The surface this antibody Fv covers on its target, a MoaD/ThiS family protein from Eubacteriales, centres on a loop with two adjacent arginines. Around that loop lie several strands with exposed hydrophobic side chains, a short helix and an acidic stretch.

Target sequence: MALIRFLAPFNKITKVDSLQLDVKSIREMAGELVNIFGKEMDVILNKEGELSPGIVILVNRRNAHTLKGADTVLQEDSEVIIVPYIYGG

Starting Fv: VH: QVQLVQSGSELKKPGASVKVSCKASGYTIENSIINWVRQAPGQGLEWMGWINAEVRFPTYAQGFTGRFVFSLDTSVSTAYLQISSLKAEDTAVYYCARDPEGDGEDDYTDNYIDVWGQGTTVTVSS VL: DIQMTQSPSTLSASVGDRVTITCRASQSIYSRLAWYQQKPGKAPKLLIYKASSLESGVPSRFSGSGSGTEFTLTISSLQPDDFATYYCQQHRMLPDTFGQGTKLEIK

This is the structural model for those sequences.
């Protein structure tokens, strides 16, 4: 299962620092996180279903925006880190 | 040729600060993942953490969340490790090291270290 | 945290020997393991990534195997240049723990 890590402030919403999920894309992960933790996690995708510019998703420490965004494929051994946007742009 | 070239050895007294530089050449650091690794005299390798140069987000291993700061200056393709309030226990060789660049689309580039800096010896003694 | 345990800590061998070094993870890391070689006074050097993929420029006498929790580094015919310390490292889960090292010494 993919390993999902939550950094502050997201770990305060989830009440855990990490979670394993059987998801095949960032889009699927985003939907499952809302199912588990409620609409406070509904910040990962915008209304068009694309990665929100206000959040950074790192897949194996690489920015998902430079990969395939919400359609970035996740594998069984993927590490995903959810980070608030800290640096401008 | 991809290289990480570190600044020279440092001799410091307890309570001082040190800033180790790590200059990337042969590629641009701006999409790089830079690890920092410590090796105390006669000891094994200890992973200190990493910084993603694109988003400038540092992550520290538990023992390194206080006096250790990772930073970058992409205009000169250089990563930095700053250690404040130096202690004798900080005496070690410090390595910068990168993960490989992603090669695109659905290809998962693993997180391993493909290039190491030569190391910077920091000696802290009274 | 994932603990990485290498064995043996020290290995004495002769040129031409086949040597095997083991690395065990405290939980599954799939194939998220790398092997490094370090000689005294030098930076480590990548040998193997993804548990079994040989890094470019590394001699083919080096090989890696394993998945899950148990991994091996094998040198099929030891050469003088291979006397060094070897480290495994996992990258499945932060922090990216290293094994404690295996020192390979000339007998």
């Amino acid at each position: 299962m993919a390993l999902i890590r939550f950094l502050a402030p997201f770990n305060k919403i989830t009440k855990v620092d990490s979670l394993q999920l059987d998801v095949k894309s960032i889009r699927e992960m985003a939907g499952e996180l809302v199912n588990i933790f409620g609409k406070e996690m509904d910040v990962i995708l915008n209304k068009e279903g694309e990665l929100s510019p206000g959040i950074v998703i790192l897949v194996n420490r690489r920015n998902a925006h430079t990969l395939k965004g919400a359609d970035t494929v996740l594998q069984e051994d993927s590490e995903v880190i959810i980070v608030p946007y800290i640096y401008g742009g | 040729q991809v290289q990480l070239v570190q600044s020279g050895s440092e001799l410091k007294k307890p309570g001082a600060s040190v800033k180790v530089s790590c200059k990337a050449s042969g590629y641009t650091i701006e999409n790089s993942i830079i690890n920092w690794v410590r090796q105390a005299p006669g000891q094994g390798l200890e992973w200190m953490g990493w910084i993603n140069a694109e988003v400038r987000f540092p992550t520290y291993a538990q023992g390194f969340t206080g006096r250790f700061v990772f930073s970058l200056d992409t205009s000169v393709s250089t990563a930095y490790l700053q250690i404040s309030s130096l202690k004798a226990e900080d005496t070690a060789v410090y390595y910068c090291a990168r993960d490989p660049e992603g090669d695109g689309e659905d290809d998962y580039t693993d997180n391993y270290i493909d290039v190491w800096g030569q190391g910077t010896t920091v000696t802290v003694s009274s | 945290d994932i603990q990485m345990t290498q064995s043996p800590s020290t290995l004495s061998a002769s040129v031409g020997d086949r040597v095997t070094i083991t690395c065990r993870a405290s939980q599954s890391i799939y194939s998220r393991l790398a092997w490094y070689q370090q000689k005294p006074g030098k930076a480590p050097k990548l040998l193997i990534y993804k548990a079994s993929s040989l890094e470019s420029g590394v001699p083919s006498r080096f090989s890696g195997s394993g998945s899950g929790t148990e991994f091996t580094l094998t040198i099929s015919s030891l050469q003088p240049d291979d006397f060094a310390t070897y480290y495994c490292q996992q990258h499945r889960m932060l922090p990216d723990t290293f094994g404690q090292g295996t020192k390979l010494e000339i007998k």

All structures and binding outcomes here are computed, and none comes from an assay. Numbering runs sequentially along each chain, not by an antibody scheme. Binder residues are marked HC or LC, and unmarked residues belong to the target.

At the start, CDR-H3 hydrogen bonds to Asn60 and Arg62, HC Trp50 lies against Leu58 and Arg61, and LC Asp96 and LC Arg32 form salt bridges with Arg61 and Asp77 respectively. Each step modifies the incumbent, meaning the best design so far, and is compared with it.

With HC Arg56Pro (CDR-H2) and HC Asp99Leu (CDR-H3) in place, the binder is predicted to outbind the starting design, and both are carried forward. The old arginine has no steady contact and the proline only grazes Val83 and Pro84, while HC 99 stays marginal to Arg61 and Arg62. Elsewhere, HC Asn111 gains a hydrogen bond to Arg62 and HC Val55 meets Leu58, though HC Asp106 loses its salt bridge with Lys68. The benefit may be indirect, and neither replacement can be credited alone.

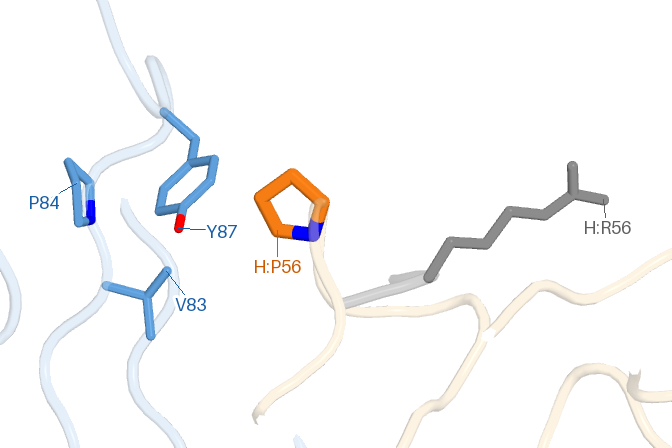
HC Arg56Pro near Val83, Pro84 and Tyr87, with the old binder overlaid on the new pose, the old side chain gray, the new one orange and the target blue. The close-ups each come from a single predicted structure, whose polar contacts are dashed; the discussion ignores those that don't recur across predictions.

Model output for HC Tyr108His (CDR-H3) with LC Tyr30Gly (CDR-L1) is impaired binding. HC Tyr108 rests against Gln75 and LC Tyr30 against Glu76 and Asp77, whereas their successors hardly reach the target. Losing broad aromatic cover over this stretch is the likely cost.

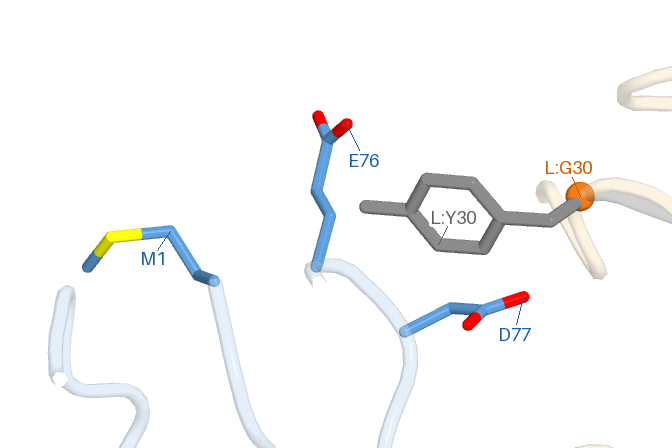
LC Tyr30Gly beside Met1, Glu76 and Asp77.

In simulations, the variant with HC Gly102Glu (CDR-H3) and LC Arg32Gln (CDR-L1) is predicted to bind less favorably than the incumbent. The glutamate picks up Leu67, but the salt bridge from LC 32 to Asp77 becomes a neutral hydrogen bond. Giving up that charge pair is a plausible cause, though the two changes are not separated.

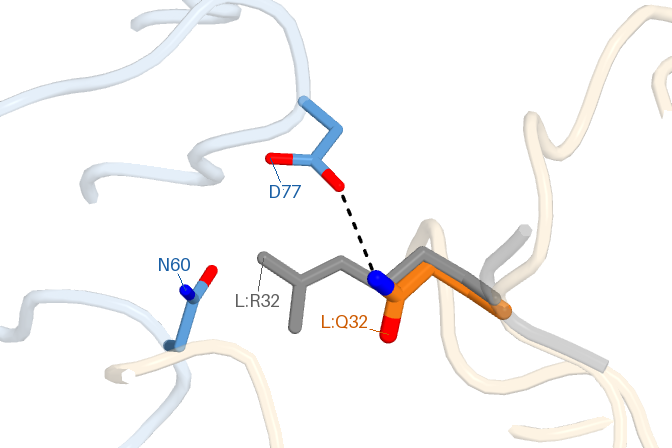
LC Arg32Gln with Asn60 and Asp77.

Predicted binding after HC Thr109Tyr, in CDR-H3, is stronger, and this becomes the incumbent. Threonine touches Arg62, while tyrosine spans both Arg62 and Leu67 in the helix. A flat ring suits an arginine and a leucine as neighbours, and may also steady the loop, since HC Asp107 gains a salt bridge with Lys68 and a backbone hydrogen bond to Gln75.

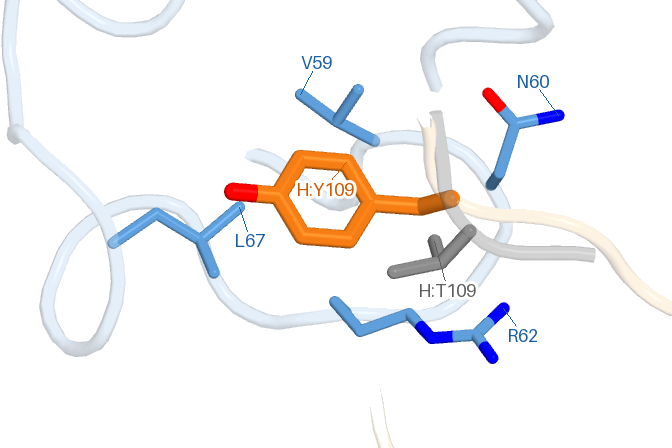
HC Thr109Tyr among Val59, Asn60, Arg62 and Leu67.

Computed against the incumbent, HC Tyr108Lys is negative for binding. The ring's contact with Gln75 disappears, and lysine finds no lasting partner despite the acidic residues nearby. HC Asp107 also lets go of Lys68, Val73 and Gln75, which suggests the tyrosine helps position its neighbour.

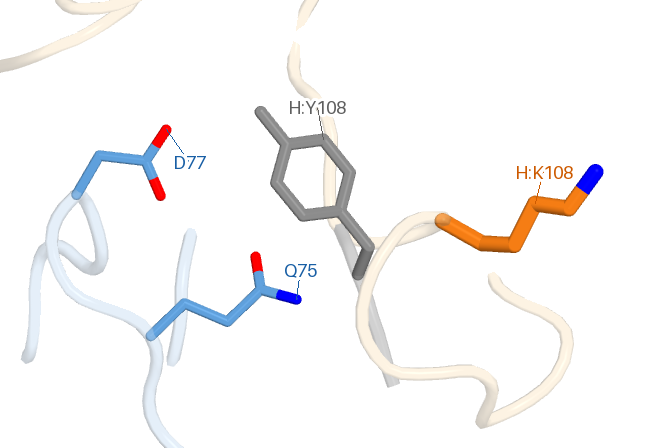
HC Tyr108Lys near Gln75 and Asp77.

With LC Met93Glu in CDR-L3, the modelled binder appears to match the incumbent, which stays. Both side chains lie against Leu3, so the carbon portion of glutamate presumably supplies what this contact needs.

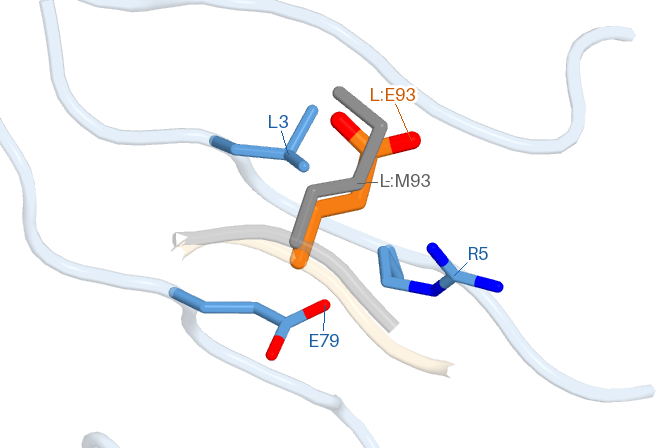
LC Met93Glu with Leu3, Arg5 and Glu79.

For HC Pro56Leu, the model returns essentially unaltered binding, and proline remains. Proline skims Tyr85 and Tyr87, and leucine skims only the latter. Added hydrophobic bulk seems to have little to work with at this edge.

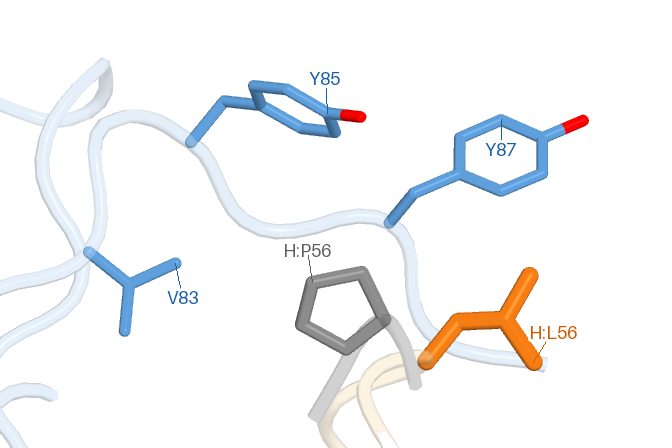
HC Pro56Leu near Val83, Tyr85 and Tyr87.

In simulations of the complex, the variant with LC Tyr30Met and LC Arg92Tyr (CDR-L3) has less favorable predicted binding than the incumbent. Methionine still covers Glu76 and Asp77, and the new tyrosine keeps contact with Asp77 while adding a hydrogen bond to Gln20. The contacts do not explain the decline, although removing a positive charge beside acidic residues could contribute.

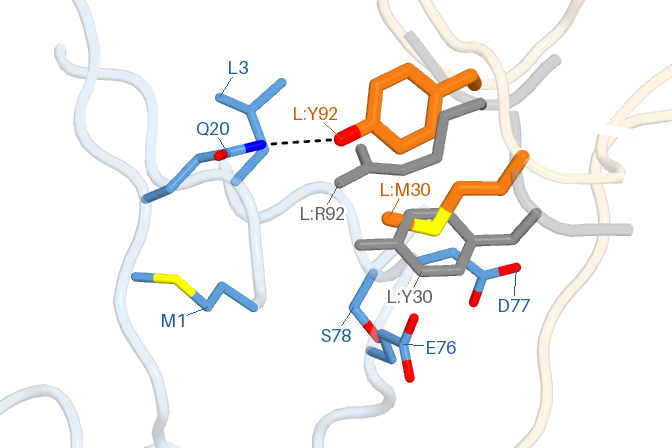
LC Arg92Tyr and LC Tyr30Met around Met1, Gln20, Glu76 and Asp77.

Expected binding after HC Pro56Trp is about the same, so the incumbent holds. Proline's faint contacts go, and even this large ring settles on nothing, consistent with a position on the fringe of the interface.

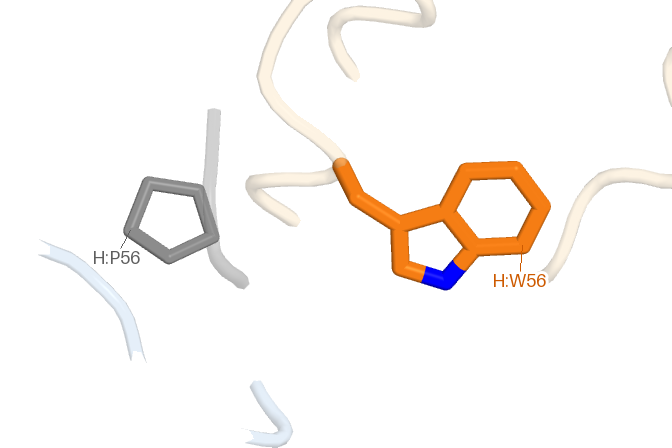
HC Pro56Trp, with the old binder overlaid on the new pose and no target residue close enough to draw.

Combining HC Asn31His (CDR-H1), HC Phe57Met (CDR-H2), LC Met93Val and LC Leu94Thr (CDR-L3) computes as positive for binding, and all four are kept. HC 31 has no steady contact either way, HC 57 gives up Leu7 and Val83, and valine still meets Leu3. LC Thr94 retains the backbone hydrogen bonds to Arg5 and Glu79 and adds side-chain bonds to Arg61 and Glu79. Framework HC Trp47 also reaches Arg61, and LC Arg92 bonds to the Asp77 backbone. A hydroxyl between charged residues is an attractive explanation, but it is not tested alone.

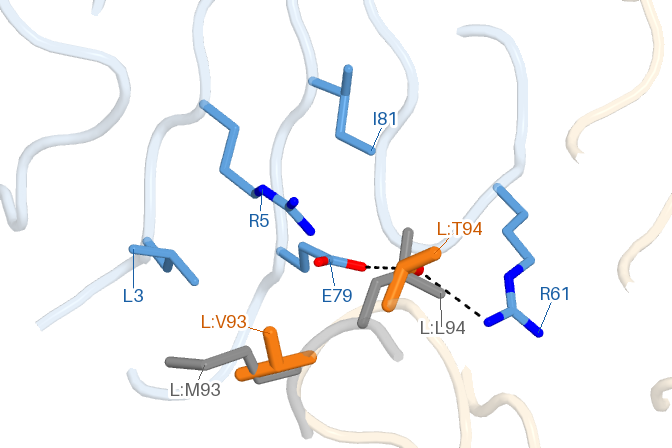
LC Leu94Thr and LC Met93Val with Leu3, Arg5, Arg61 and Glu79.

With HC Asn111Tyr in CDR-H3, the binder is predicted to underperform the incumbent by a wide margin. Tyrosine still lies against Asn60 and Arg61, but the hydrogen bond to Arg62 is gone. So are the contacts of HC Trp47 with Arg61 and HC Tyr108 with Gln75. This central spot probably needs a small polar group, and a ring may crowd its surroundings.

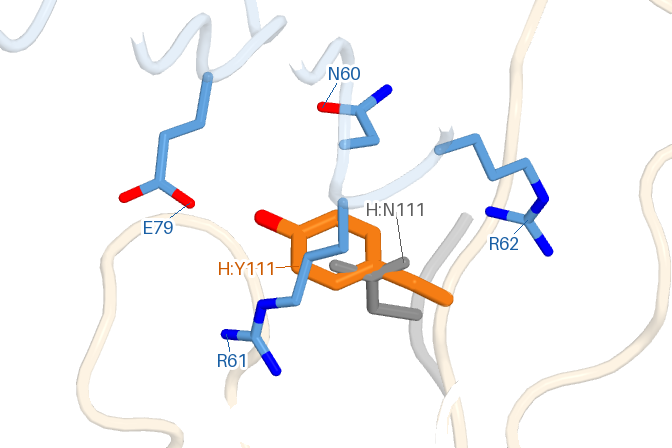
HC Asn111Tyr among Asn60, Arg61, Arg62 and Glu79.

Model output for LC Arg92Asn is impaired binding. Arginine hydrogen bonds to the backbones of Met1 and Asp77, whereas the shorter asparagine engages only Asp77. The pose shifts, and HC Trp50 comes off Leu58. Arginine's reach and charge may help hold the Fv in register.

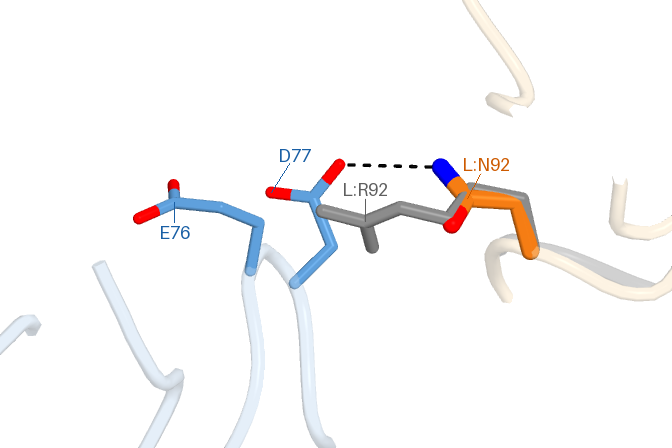
LC Arg92Asn near Glu76 and Asp77, with the old binder overlaid on the new pose.

Simulated with HC Glu54Gly and HC Val55Ile, both in CDR-H2, the binder is expected to do about as well as the incumbent, and neither is adopted. HC 54 bonds to Asn63 through its backbone, which glycine can do equally, and isoleucine takes over valine's contact with Leu58.

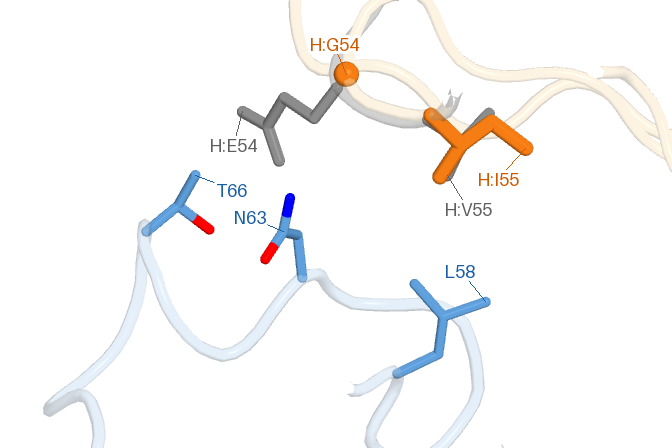
HC Glu54Gly and HC Val55Ile with Leu58, Asn63 and Thr66.

Predicted binding after HC Glu54Asp with LC Thr94Leu is weaker. Aspartate touches Asn63 without the backbone hydrogen bond. Leucine keeps its own backbone bonds but can only lean on Arg61 and Glu79, where threonine's hydroxyl bonds to both. That fits a preference for threonine, though the HC change may share the blame.

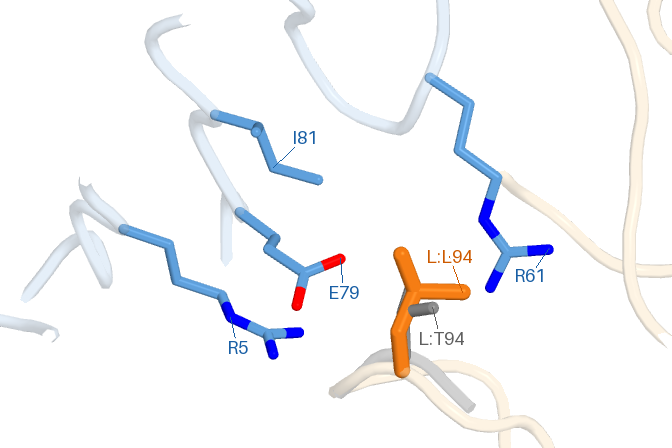
LC Thr94Leu among Arg5, Arg61, Glu79 and Ile81.

Computed against the incumbent, HC Asn52Asp in CDR-H2 is flat for binding and is not retained. Both residues only brush Arg61, so the added charge apparently finds no useful pairing.

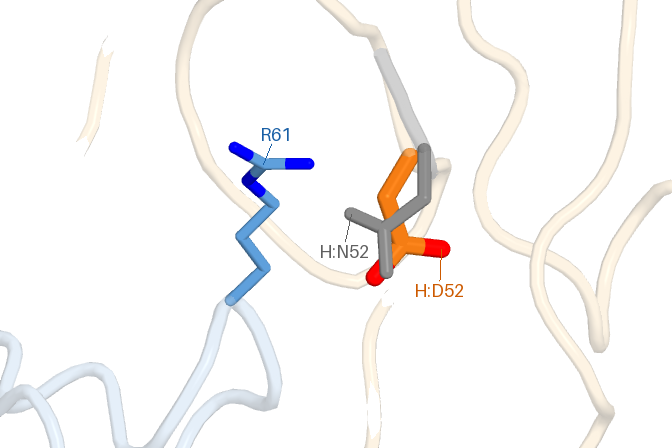
HC Asn52Asp beside Arg61.

With HC Val55Gly, HC Gly104Leu (CDR-H3), LC Tyr30Met and LC Thr94Arg together, the binder is predicted to fall far below the incumbent. No reliable pose emerges, so the new contacts are unknown. Stripping the side chain that meets Leu58, or placing an arginine near Arg5 and Arg61, could each be responsible.

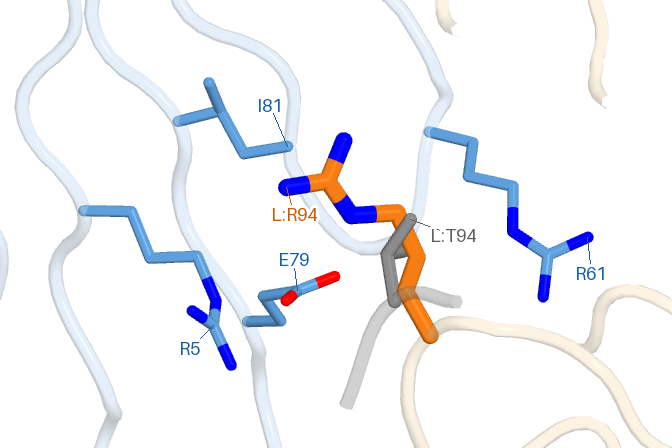
LC Thr94Arg with Arg5, Arg61, Glu79 and Ile81.

For HC Ile33Phe (CDR-H1), HC Tyr109Phe, LC Tyr30Trp and LC Arg32Ile, the model reports severely impaired binding, again without a trustworthy pose. The set adds bulk where HC Ile33 meets Arg61 and Arg62 and removes the charge paired with Asp77, but no single cause can be assigned.

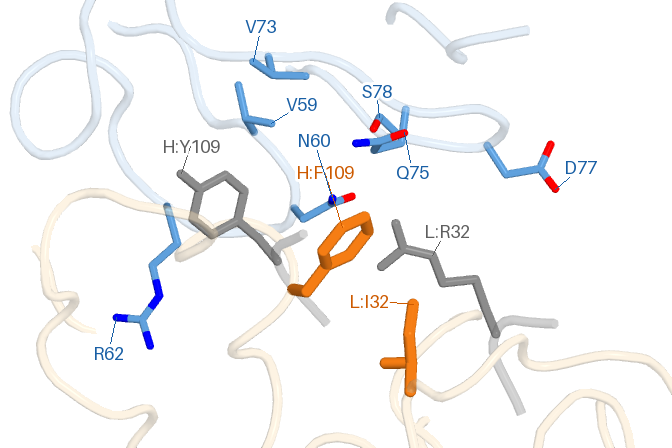
HC Tyr109Phe and LC Arg32Ile near Asn60, Arg62, Gln75 and Asp77.

The best design overall carries HC Asn31His, HC Arg56Pro, HC Phe57Met, HC Asp99Leu, HC Thr109Tyr, LC Met93Val and LC Leu94Thr. It is predicted to bind far better than the starting Fv, with a confidently modelled interface.

Final Fv: VH: QVQLVQSGSELKKPGASVKVSCKASGYTIEHSIINWVRQAPGQGLEWMGWINAEVPMPTYAQGFTGRFVFSLDTSVSTAYLQISSLKAEDTAVYYCARLPEGDGEDDYYDNYIDVWGQGTTVTVSS VL: DIQMTQSPSTLSASVGDRVTITCRASQSIYSRLAWYQQKPGKAPKLLIYKASSLESGVPSRFSGSGSGTEFTLTISSLQPDDFATYYCQQHRVTPDTFGQGTKLEIK

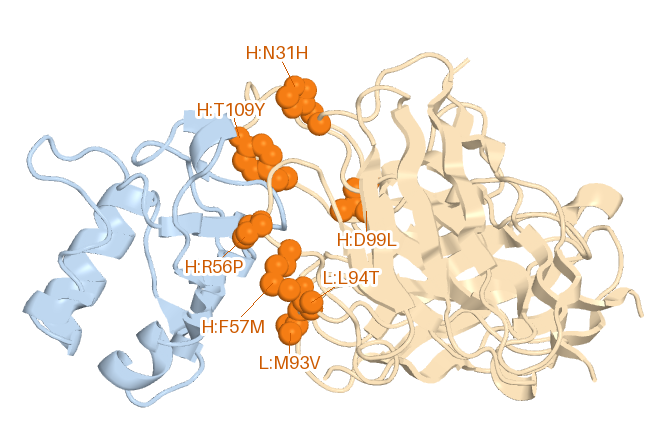
The whole final complex, with the target pale blue, the binder pale orange and side chains that differ from the start as orange spheres.

The predictions favor a binder that closely surrounds Asn60, Arg61 and Arg62. That means a small polar side chain at HC 111 and a tyrosine at HC 109 bridging to Leu67, alongside the unvaried HC Trp50 and LC Asp96 on Arg61. Gln75 is best served by tyrosine at HC 108, next to HC Asp107 pairing with Lys68. The acidic stretch around Asp77 favors arginine at LC 92 and, on evidence from combined replacements, arginine at LC 32 and tyrosine at LC 30. With the same caveat, threonine suits LC 94 between Arg61 and Glu79.

HC 52, HC 56 and LC 93 have some latitude in the models. The things to avoid are bulk at HC 111, losing the ring at HC 108, and removing the long, positive side chains that face Asp77.